# Mutating a nanobody against a RusA family endodeoxyribonuclease

The target was a RusA family crossover junction endodeoxyribonuclease from Planctomycetota, possibly a single domain of it.

Target sequence: MDKRTQRDPHPRSANSGRMSAEEFRALLGRSAQRGPRKATRVKSKAASAASESGLQRLIGGGKASTSALPLAFSLPFLPPSVNGLFATIHDNESGNLKRVLTNKARKARKAILTFVRGRLDPEAIYELHIRVELPALTQAGKLRKVDLTNRVKFLEDVVAKALQIDDRQFFRVVLDKVHADHERTLVEIRPYRAEGRDVA

Starting nanobody, numbered sequentially like the target: QVQLVESGGGLVQAGGSLRLSCAASGSIAKDVSYGWYRQAPGKQRDFLAVISVFGWINYADSVKGRFTISRDNAKNTAYLQMNSLKVEDTAVYYCAAQPANGSLTDYWGQGTQVTVSS

Modelled complex:
Amino acid sequence: MDKRTQRDPHPRSANSGRMSAEEFRALLGRSAQRGPRKATRVKSKAASAASESGLQRLIGGGKASTSALPLAFSLPFLPPSVNGLFATIHDNESGNLKRVLTNKARKARKAILTFVRGRLDPEAIYELHIRVELPALTQAGKLRKVDLTNRVKFLEDVVAKALQIDDRQFFRVVLDKVHADHERTLVEIRPYRAEGRDVA
Amino acid sequence: QVQLVESGGGLVQAGGSLRLSCAASGSIAKDVSYGWYRQAPGKQRDFLAVISVFGWINYADSVKGRFTISRDNAKNTAYLQMNSLKVEDTAVYYCAAQPANGSLTDYWGQGTQVTVSS
């Protein structure tokens, strides 16, 4: 009965509807899994015992002797906004309310999981670069009201799931808005490169 | 599907320069990353340089400062300018390409020989 108390002065708004990061990831079906063998875990364990900096080890994880071409893909749509990811419906089995992905979010998630295939190194860190092409200007040349930052979290979580890594391995996320007459999202994943090069 | 043809290899004196080309043909879109690799006899294939779809460039430490990757999207061609060549640079040089299609699968050229003489 607690959540059925009708709080008159403060209906559910974006501010009151915020969910935990854990709830968000669970609803997107996100999980981070180690590679297929414990040998990777053993190597990471040995390095931590002598490491002066775990960051330097993680930066080195994508080095030249492995395939270094960055993974890239495009989607013919904008990523869903966090505000449009979930809906509340009745669960016919239990009779209770539950949170489910909207139809738009479910289709976007399925497209990414189907289109993007592979496995990145769980012992490395990456940069996630996003370029969104959309009508950012009206025909009169005025700016449209389009906010893209609310869309990054969806991409980050679903892309990490598709590539079998933890989204915490994205040490840099870059969002670029490009005016176009169409909607398209381009994504590129690179090995992490520290800016300012205190290590170079 | 996608074909890559390297050219510009040959014999060069130590300290000299060469420019390799990688011409892409077939069903290739402009949204492609190019990479250069080399393989000396009895050794594993080594990464040298990448130029990505977004224009990101990265080099192996062993060639940084001596080699320069570039591309011409109008010609669907990638280049590797190799300066200050050393005998240790003697290898077969390969071009690789990865379309922006969500796969880690690369297309490979047949390679071009570079021989650096002292």

All structures and binding changes here were computed, not measured.

## 1. D106L

The first mutant carried D106L in CDR3, and predicted binding was enhanced. The binder's Asp106 had only grazed the target's loop residues Ser67 and Leu69, whereas leucine packed against both, probably suiting Leu69 better than a charged group. The binder's Gln98 also gained hydrogen bonds to the target backbone at Leu69 and Pro70, although its Asp31 lost a salt bridge to Arg184. This mutant became the reference.

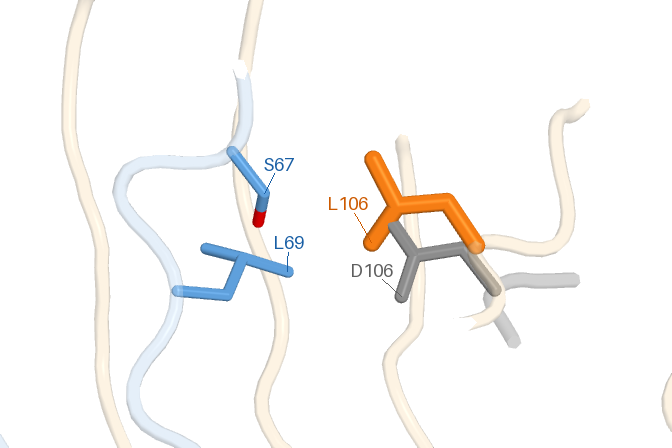
D106L beside target Ser67 and Leu69, with the old side chain gray, the new one orange and target residues blue. In every panel, a dashed line is a polar contact in that particular model; the discussion ignores those that don't recur across predictions.

## 2. W56Q

With W56Q in CDR2, the modelled interaction lost much of its strength against the reference. The binder's Trp56 had rested on the target's Pro70, Arg190 and Arg193. Glutamine kept only Arg190, and its new hydrogen bond there apparently could not replace a broad aromatic surface. Trp56 was retained.

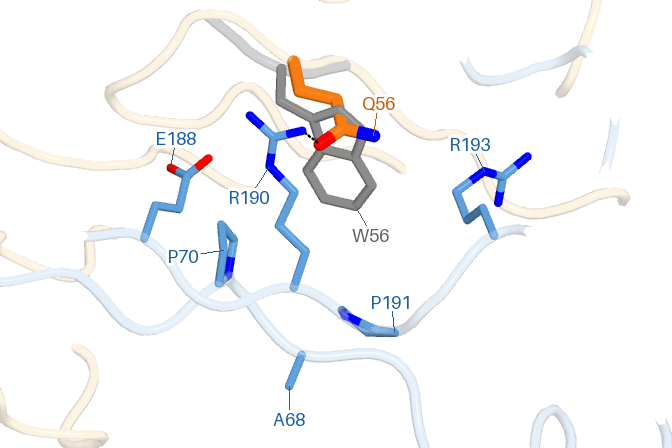
W56Q with target Pro70, Arg190, Pro191 and Arg193.

## 3. G102A

G102A, in CDR3, lowered predicted affinity. The binder's Gly102 had formed backbone-to-backbone hydrogen bonds with the target's Ala72 and Arg117. Alanine lost both and instead touched Phe115 in a target helix. Even a methyl group seemed to prevent the close approach of the main chains, and glycine stayed.

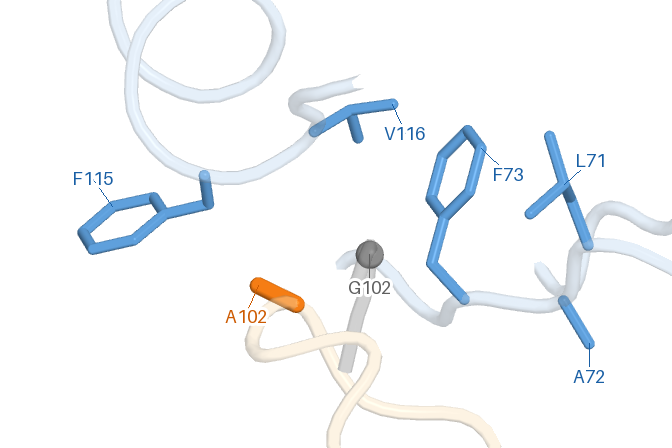
G102A with target Ala72, Phe73, Phe115 and Val116.

## 4. L106I

The L106I mutant was set against the reference, and its computed binding was about equal. Isoleucine at this CDR3 position gave up the target's Ser67 but still packed on Leu69, suggesting that nonpolar contact with Leu69 mattered more than exact shape. Leucine was kept.

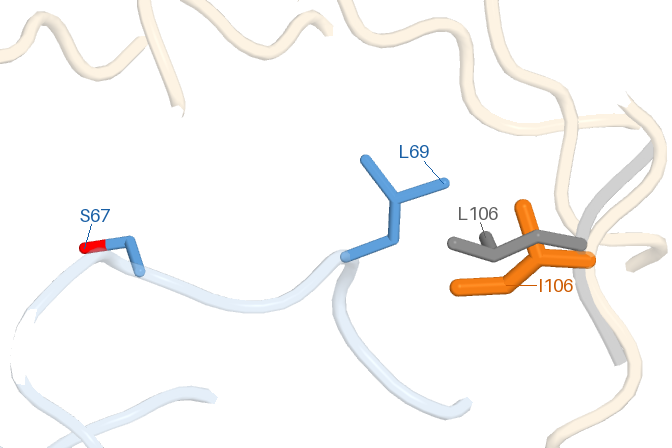
L106I with target Ser67 and Leu69.

## 5. V50W

All told, the CDR2 mutant V50W was predicted to bind far more weakly. The binder's Val50 had packed on the target's Leu69, and tryptophan reached Pro70 as well. However, the binder's Ser52 lost its hold on Pro70, and its Phe54 lost a backbone hydrogen bond to Glu188. The large ring probably crowded an already fitted surface, and the mutation was dropped.

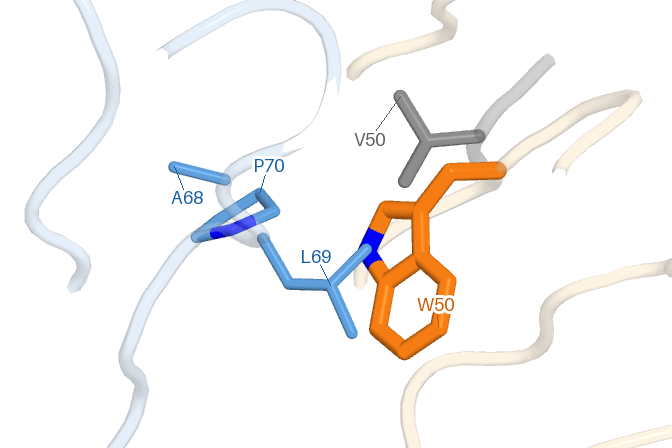
V50W with target Ala68, Leu69 and Pro70.

## 6. L104N

Next came L104N in CDR3, which enhanced predicted binding. The binder's Leu104 had packed on the target's Leu71 and Leu120. Asparagine lay against Gly118 instead and hydrogen-bonded to the backbone of Arg119, while the binder's Gly102 gained a backbone bond to Gly118. The main chain of this target loop evidently offered good partners for a small amide. The mutant, carrying D106L and L104N, became the reference.

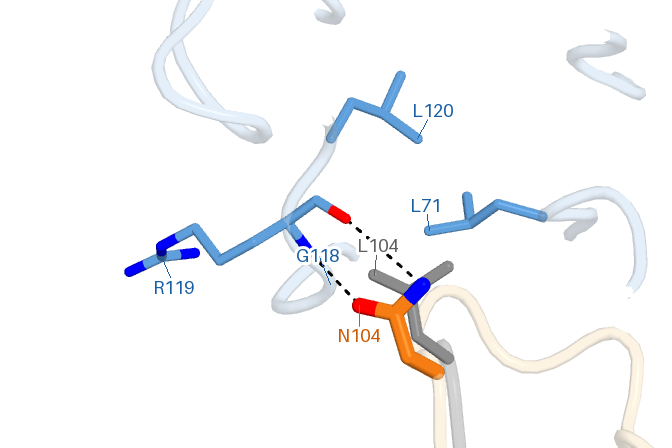
L104N with target Leu71, Gly118, Arg119 and Leu120.

## 7. G55D

With G55D in CDR2, the modelled interaction kept roughly the strength of the reference. Neither glycine nor aspartate made a lasting contact with the target. Contacts appeared elsewhere, including the salt bridge from binder Asp31 to target Arg184, but brought no clear benefit. The reference was unchanged.

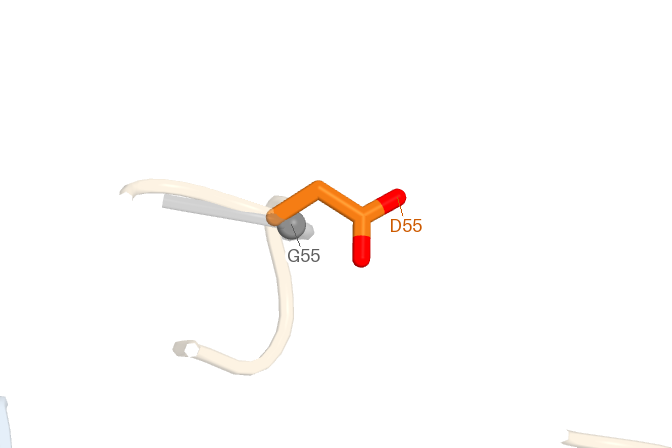
G55D, with no target residue near enough to draw.

## 8. Q98F

Q98F, in CDR3, sharply lowered predicted affinity. The binder's Gln98 had packed on the target's Leu69 and hydrogen-bonded to the backbone of Leu69 and Pro70. Phenylalanine preserved the packing, but its ring could not supply those bonds. The binder shifted, and its Asn101 lost a backbone bond to the target's Ala72. Glutamine remained.

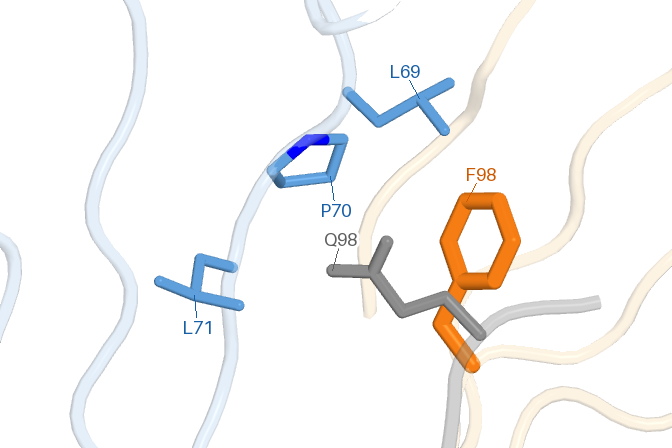
Q98F with target Leu69, Pro70 and Leu71.

## 9. P99R

Compared with the reference, the CDR3 mutant P99R was indistinguishable in computed binding. Arginine, like proline, only brushed the target's Ala72, so its length and charge apparently found no partner. The mutation was not carried forward.

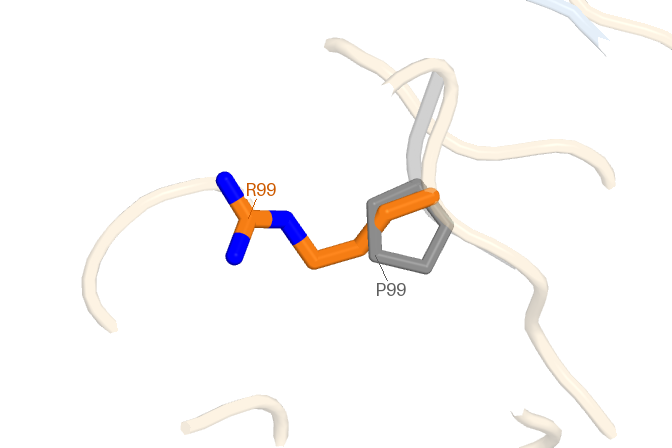
P99R, with no target residue close enough to show.

## 10. V53Y

Overall, the CDR2 mutant V53Y was predicted to bind much as the reference did. The binder's Val53 had made only marginal contact with the target's Glu188. Tyrosine packed on Ala72 and formed a backbone hydrogen bond to Glu188. The contacts did not explain why these additions brought no gain, and valine was kept.

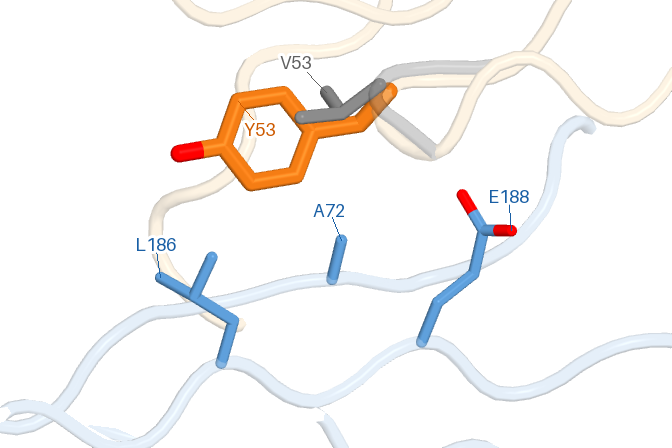
V53Y with target Ala72, Leu186 and Glu188.

## 11. P99A

When P99A was examined, predicted binding was essentially unaffected. Alanine skimmed the target's Ala72 just as proline and arginine had, suggesting that this CDR3 side chain contributed little. The binder's Gln98 lost its bond to the Leu69 backbone without evident cost. Proline stayed.

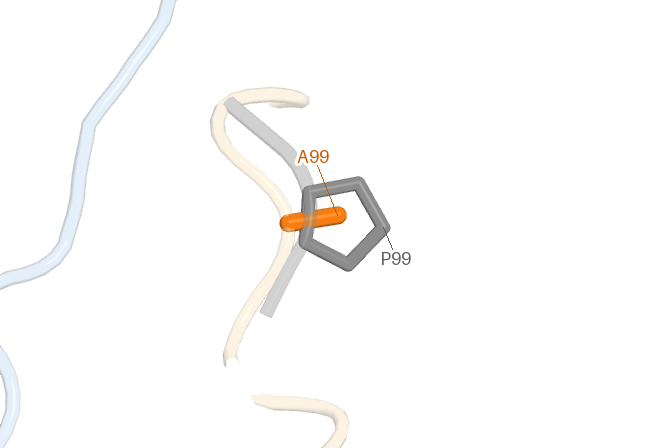
P99A, with no target residue within drawing range.

## 12. Q98E

The modelled interaction of the Q98E mutant fell far below that of the reference. Glutamate resembles glutamine in shape but cannot ordinarily donate hydrogen bonds to backbone carbonyls. It lost the bonds to the target's Leu69 and Pro70, ending up only loosely near Leu55 and Pro70. The binder moved, and its Gly102 lost its bonds to Arg117 and Gly118. Together with Q98F, this pointed to a need for a hydrogen-bond donor, and Gln98 was retained.

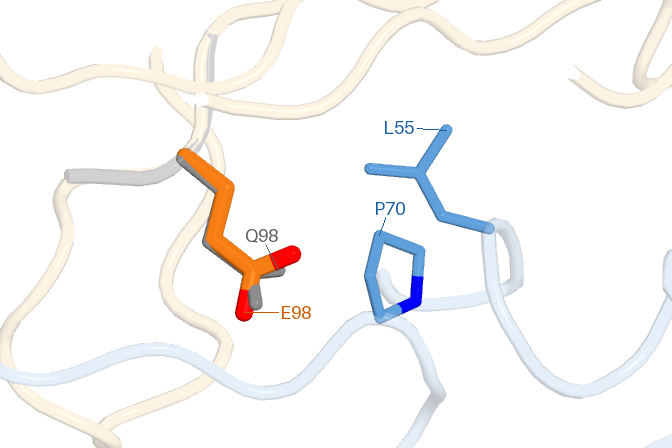
Q98E with target Leu55 and Pro70, the old binder overlaid on the new pose.

## 13. W56G

W56G lowered predicted affinity. In this reference, the binder's Trp56 covered the target's Pro70, Arg190 and Pro191, while glycine scarcely reached Arg190. The binder's Ser33 and Asn58 picked up contacts with Pro70 and Arg193, respectively. As with glutamine, losing the ring was the likely cost, and tryptophan stayed.

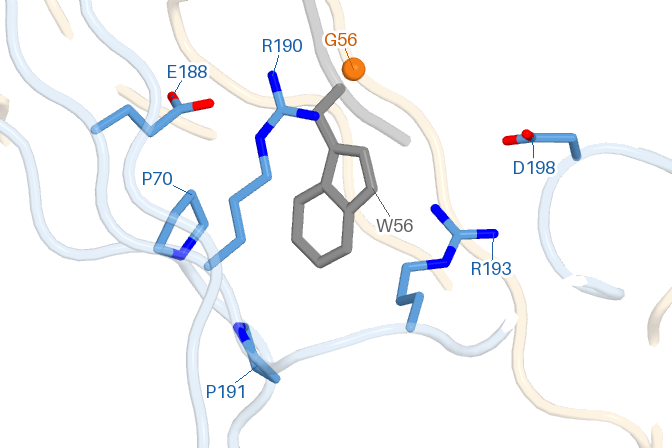
W56G with target Pro70, Arg190, Pro191 and Arg193.

## 14. F54L

Set against the reference, the CDR2 mutant F54L showed comparable computed binding. The binder's Phe54 had spanned His129, Arg131, Leu186, Val187 and Glu188 on the target's strands. Leucine lost His129 and Val187 but kept the rest, including the backbone hydrogen bond to Glu188. A smaller hydrophobic group thus appeared sufficient, though phenylalanine was kept.

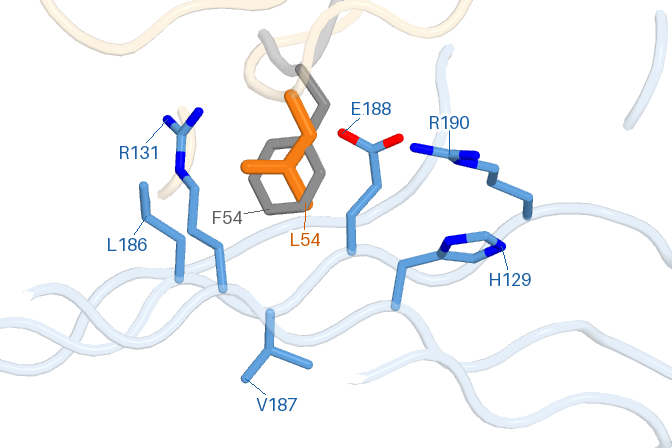
F54L with target His129, Arg131, Leu186, Val187 and Glu188.

## 15. G102L

On balance, the G102L mutant was predicted to bind more weakly. Like alanine, leucine packed on the target's Phe115 and forfeited glycine's backbone bonds, here to Ala72, Arg117 and Gly118. The binder's Asn104 also lost its bond to Arg119. Both substitutions suggested that this part of CDR3 fitted best without a side chain, and Gly102 remained.

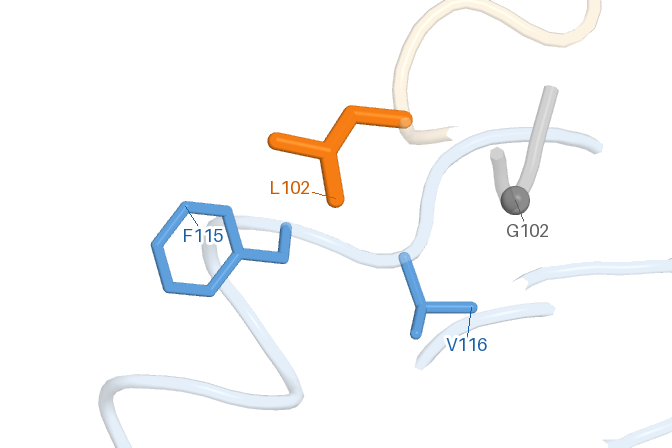
G102L with target Phe115 and Val116, the old binder overlaid on the new pose.

## 16. Y34F

Y34F was examined in CDR1, and predicted binding was little affected. Both rings made only glancing contact with the target's Leu69, so the hydroxyl seemed dispensable. The bond from binder Gln98 to the Leu69 backbone again disappeared without clear penalty. Tyrosine was retained.

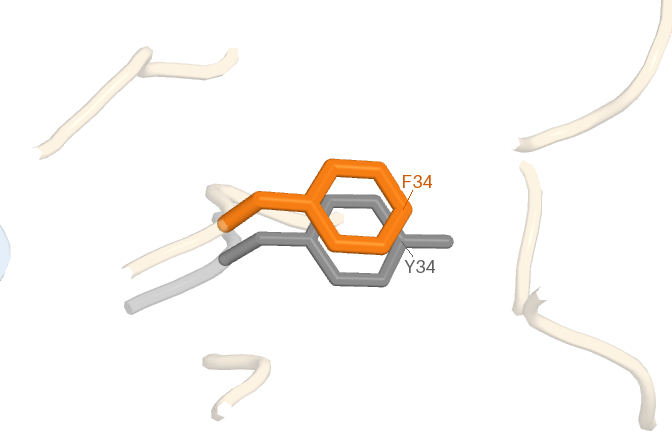
Y34F, with no target residue near enough to draw.

## 17. S52H

With S52H in CDR2, the modelled interaction was much weaker than that of the reference. Histidine kept serine's packing on the target's Pro70 and its hydrogen bond to Glu188, but the binder changed position. Its Phe54 left the target's His129, Arg131 and Val187, and its Trp56 moved onto His129, Arg131 and Glu188. The larger side chain probably displaced the loop, and serine was kept.

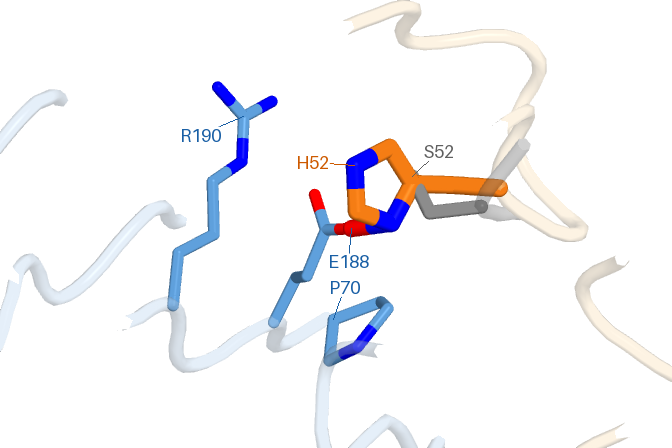
S52H with target Pro70, Glu188 and Arg190.

## 18. G35D

G35D, in CDR1, reduced predicted affinity. The binder's Gly35 had been at the fringe of contact with the target's Leu69. Aspartate formed a salt bridge with the target's Arg57, but in a shifted pose where the binder's Val50 and Gln98 both lost Leu69. The ion pair apparently did not repay that loss, and the mutation was discarded.

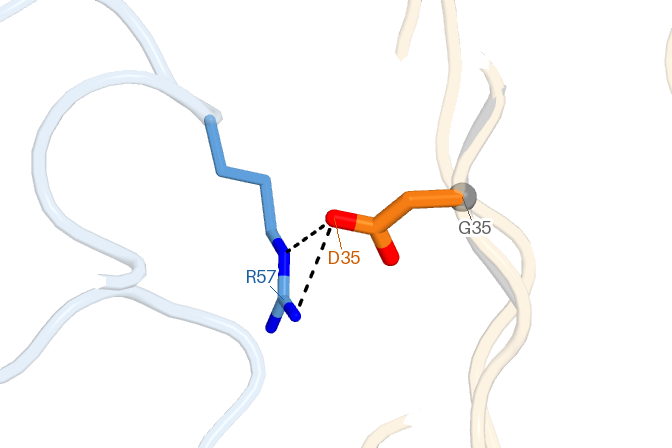
G35D with target Arg57, the old binder overlaid on the new pose.

## The best design and the target's preferences

The best design carried D106L and L104N. It was predicted to bind far better than the starting nanobody, through a confidently modelled interface.

Final sequence: QVQLVESGGGLVQAGGSLRLSCAASGSIAKDVSYGWYRQAPGKQRDFLAVISVFGWINYADSVKGRFTISRDNAKNTAYLQMNSLKVEDTAVYYCAAQPANGSNTLYWGQGTQVTVSS

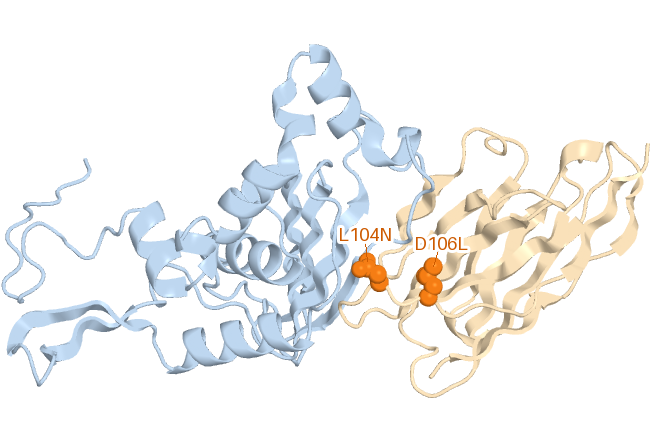
The whole final complex, with the target pale blue, the binder pale orange and the side chains that differ from the start as orange spheres.

Around the target's Leu69 and Pro70, the predictions favored compact nonpolar packing from the binder's Val50 and from leucine or isoleucine at 106, with the amide of Gln98 bonding to the target backbone. At the target's Ala72 and Arg117 to Arg119, they favored backbone hydrogen bonding through the binder's Asn101, Gly102 and Asn104. In CDR2, they favored a small polar Ser52 beside the target's Glu188, phenylalanine or leucine at 54 against the strands, and the broad ring of Trp56 over the target's Pro70 and Arg190.

Binder positions 34, 53, 55 and 99 tolerated the substitutions tried. The changes to avoid, by these predictions, were added bulk at 50, 52 or 102, loss of the amide at 98 or the ring at 56, and an acidic side chain at 35. New salt bridges or extra packing were a poor trade when they disturbed the contacts with Leu69, the target backbone or the strands.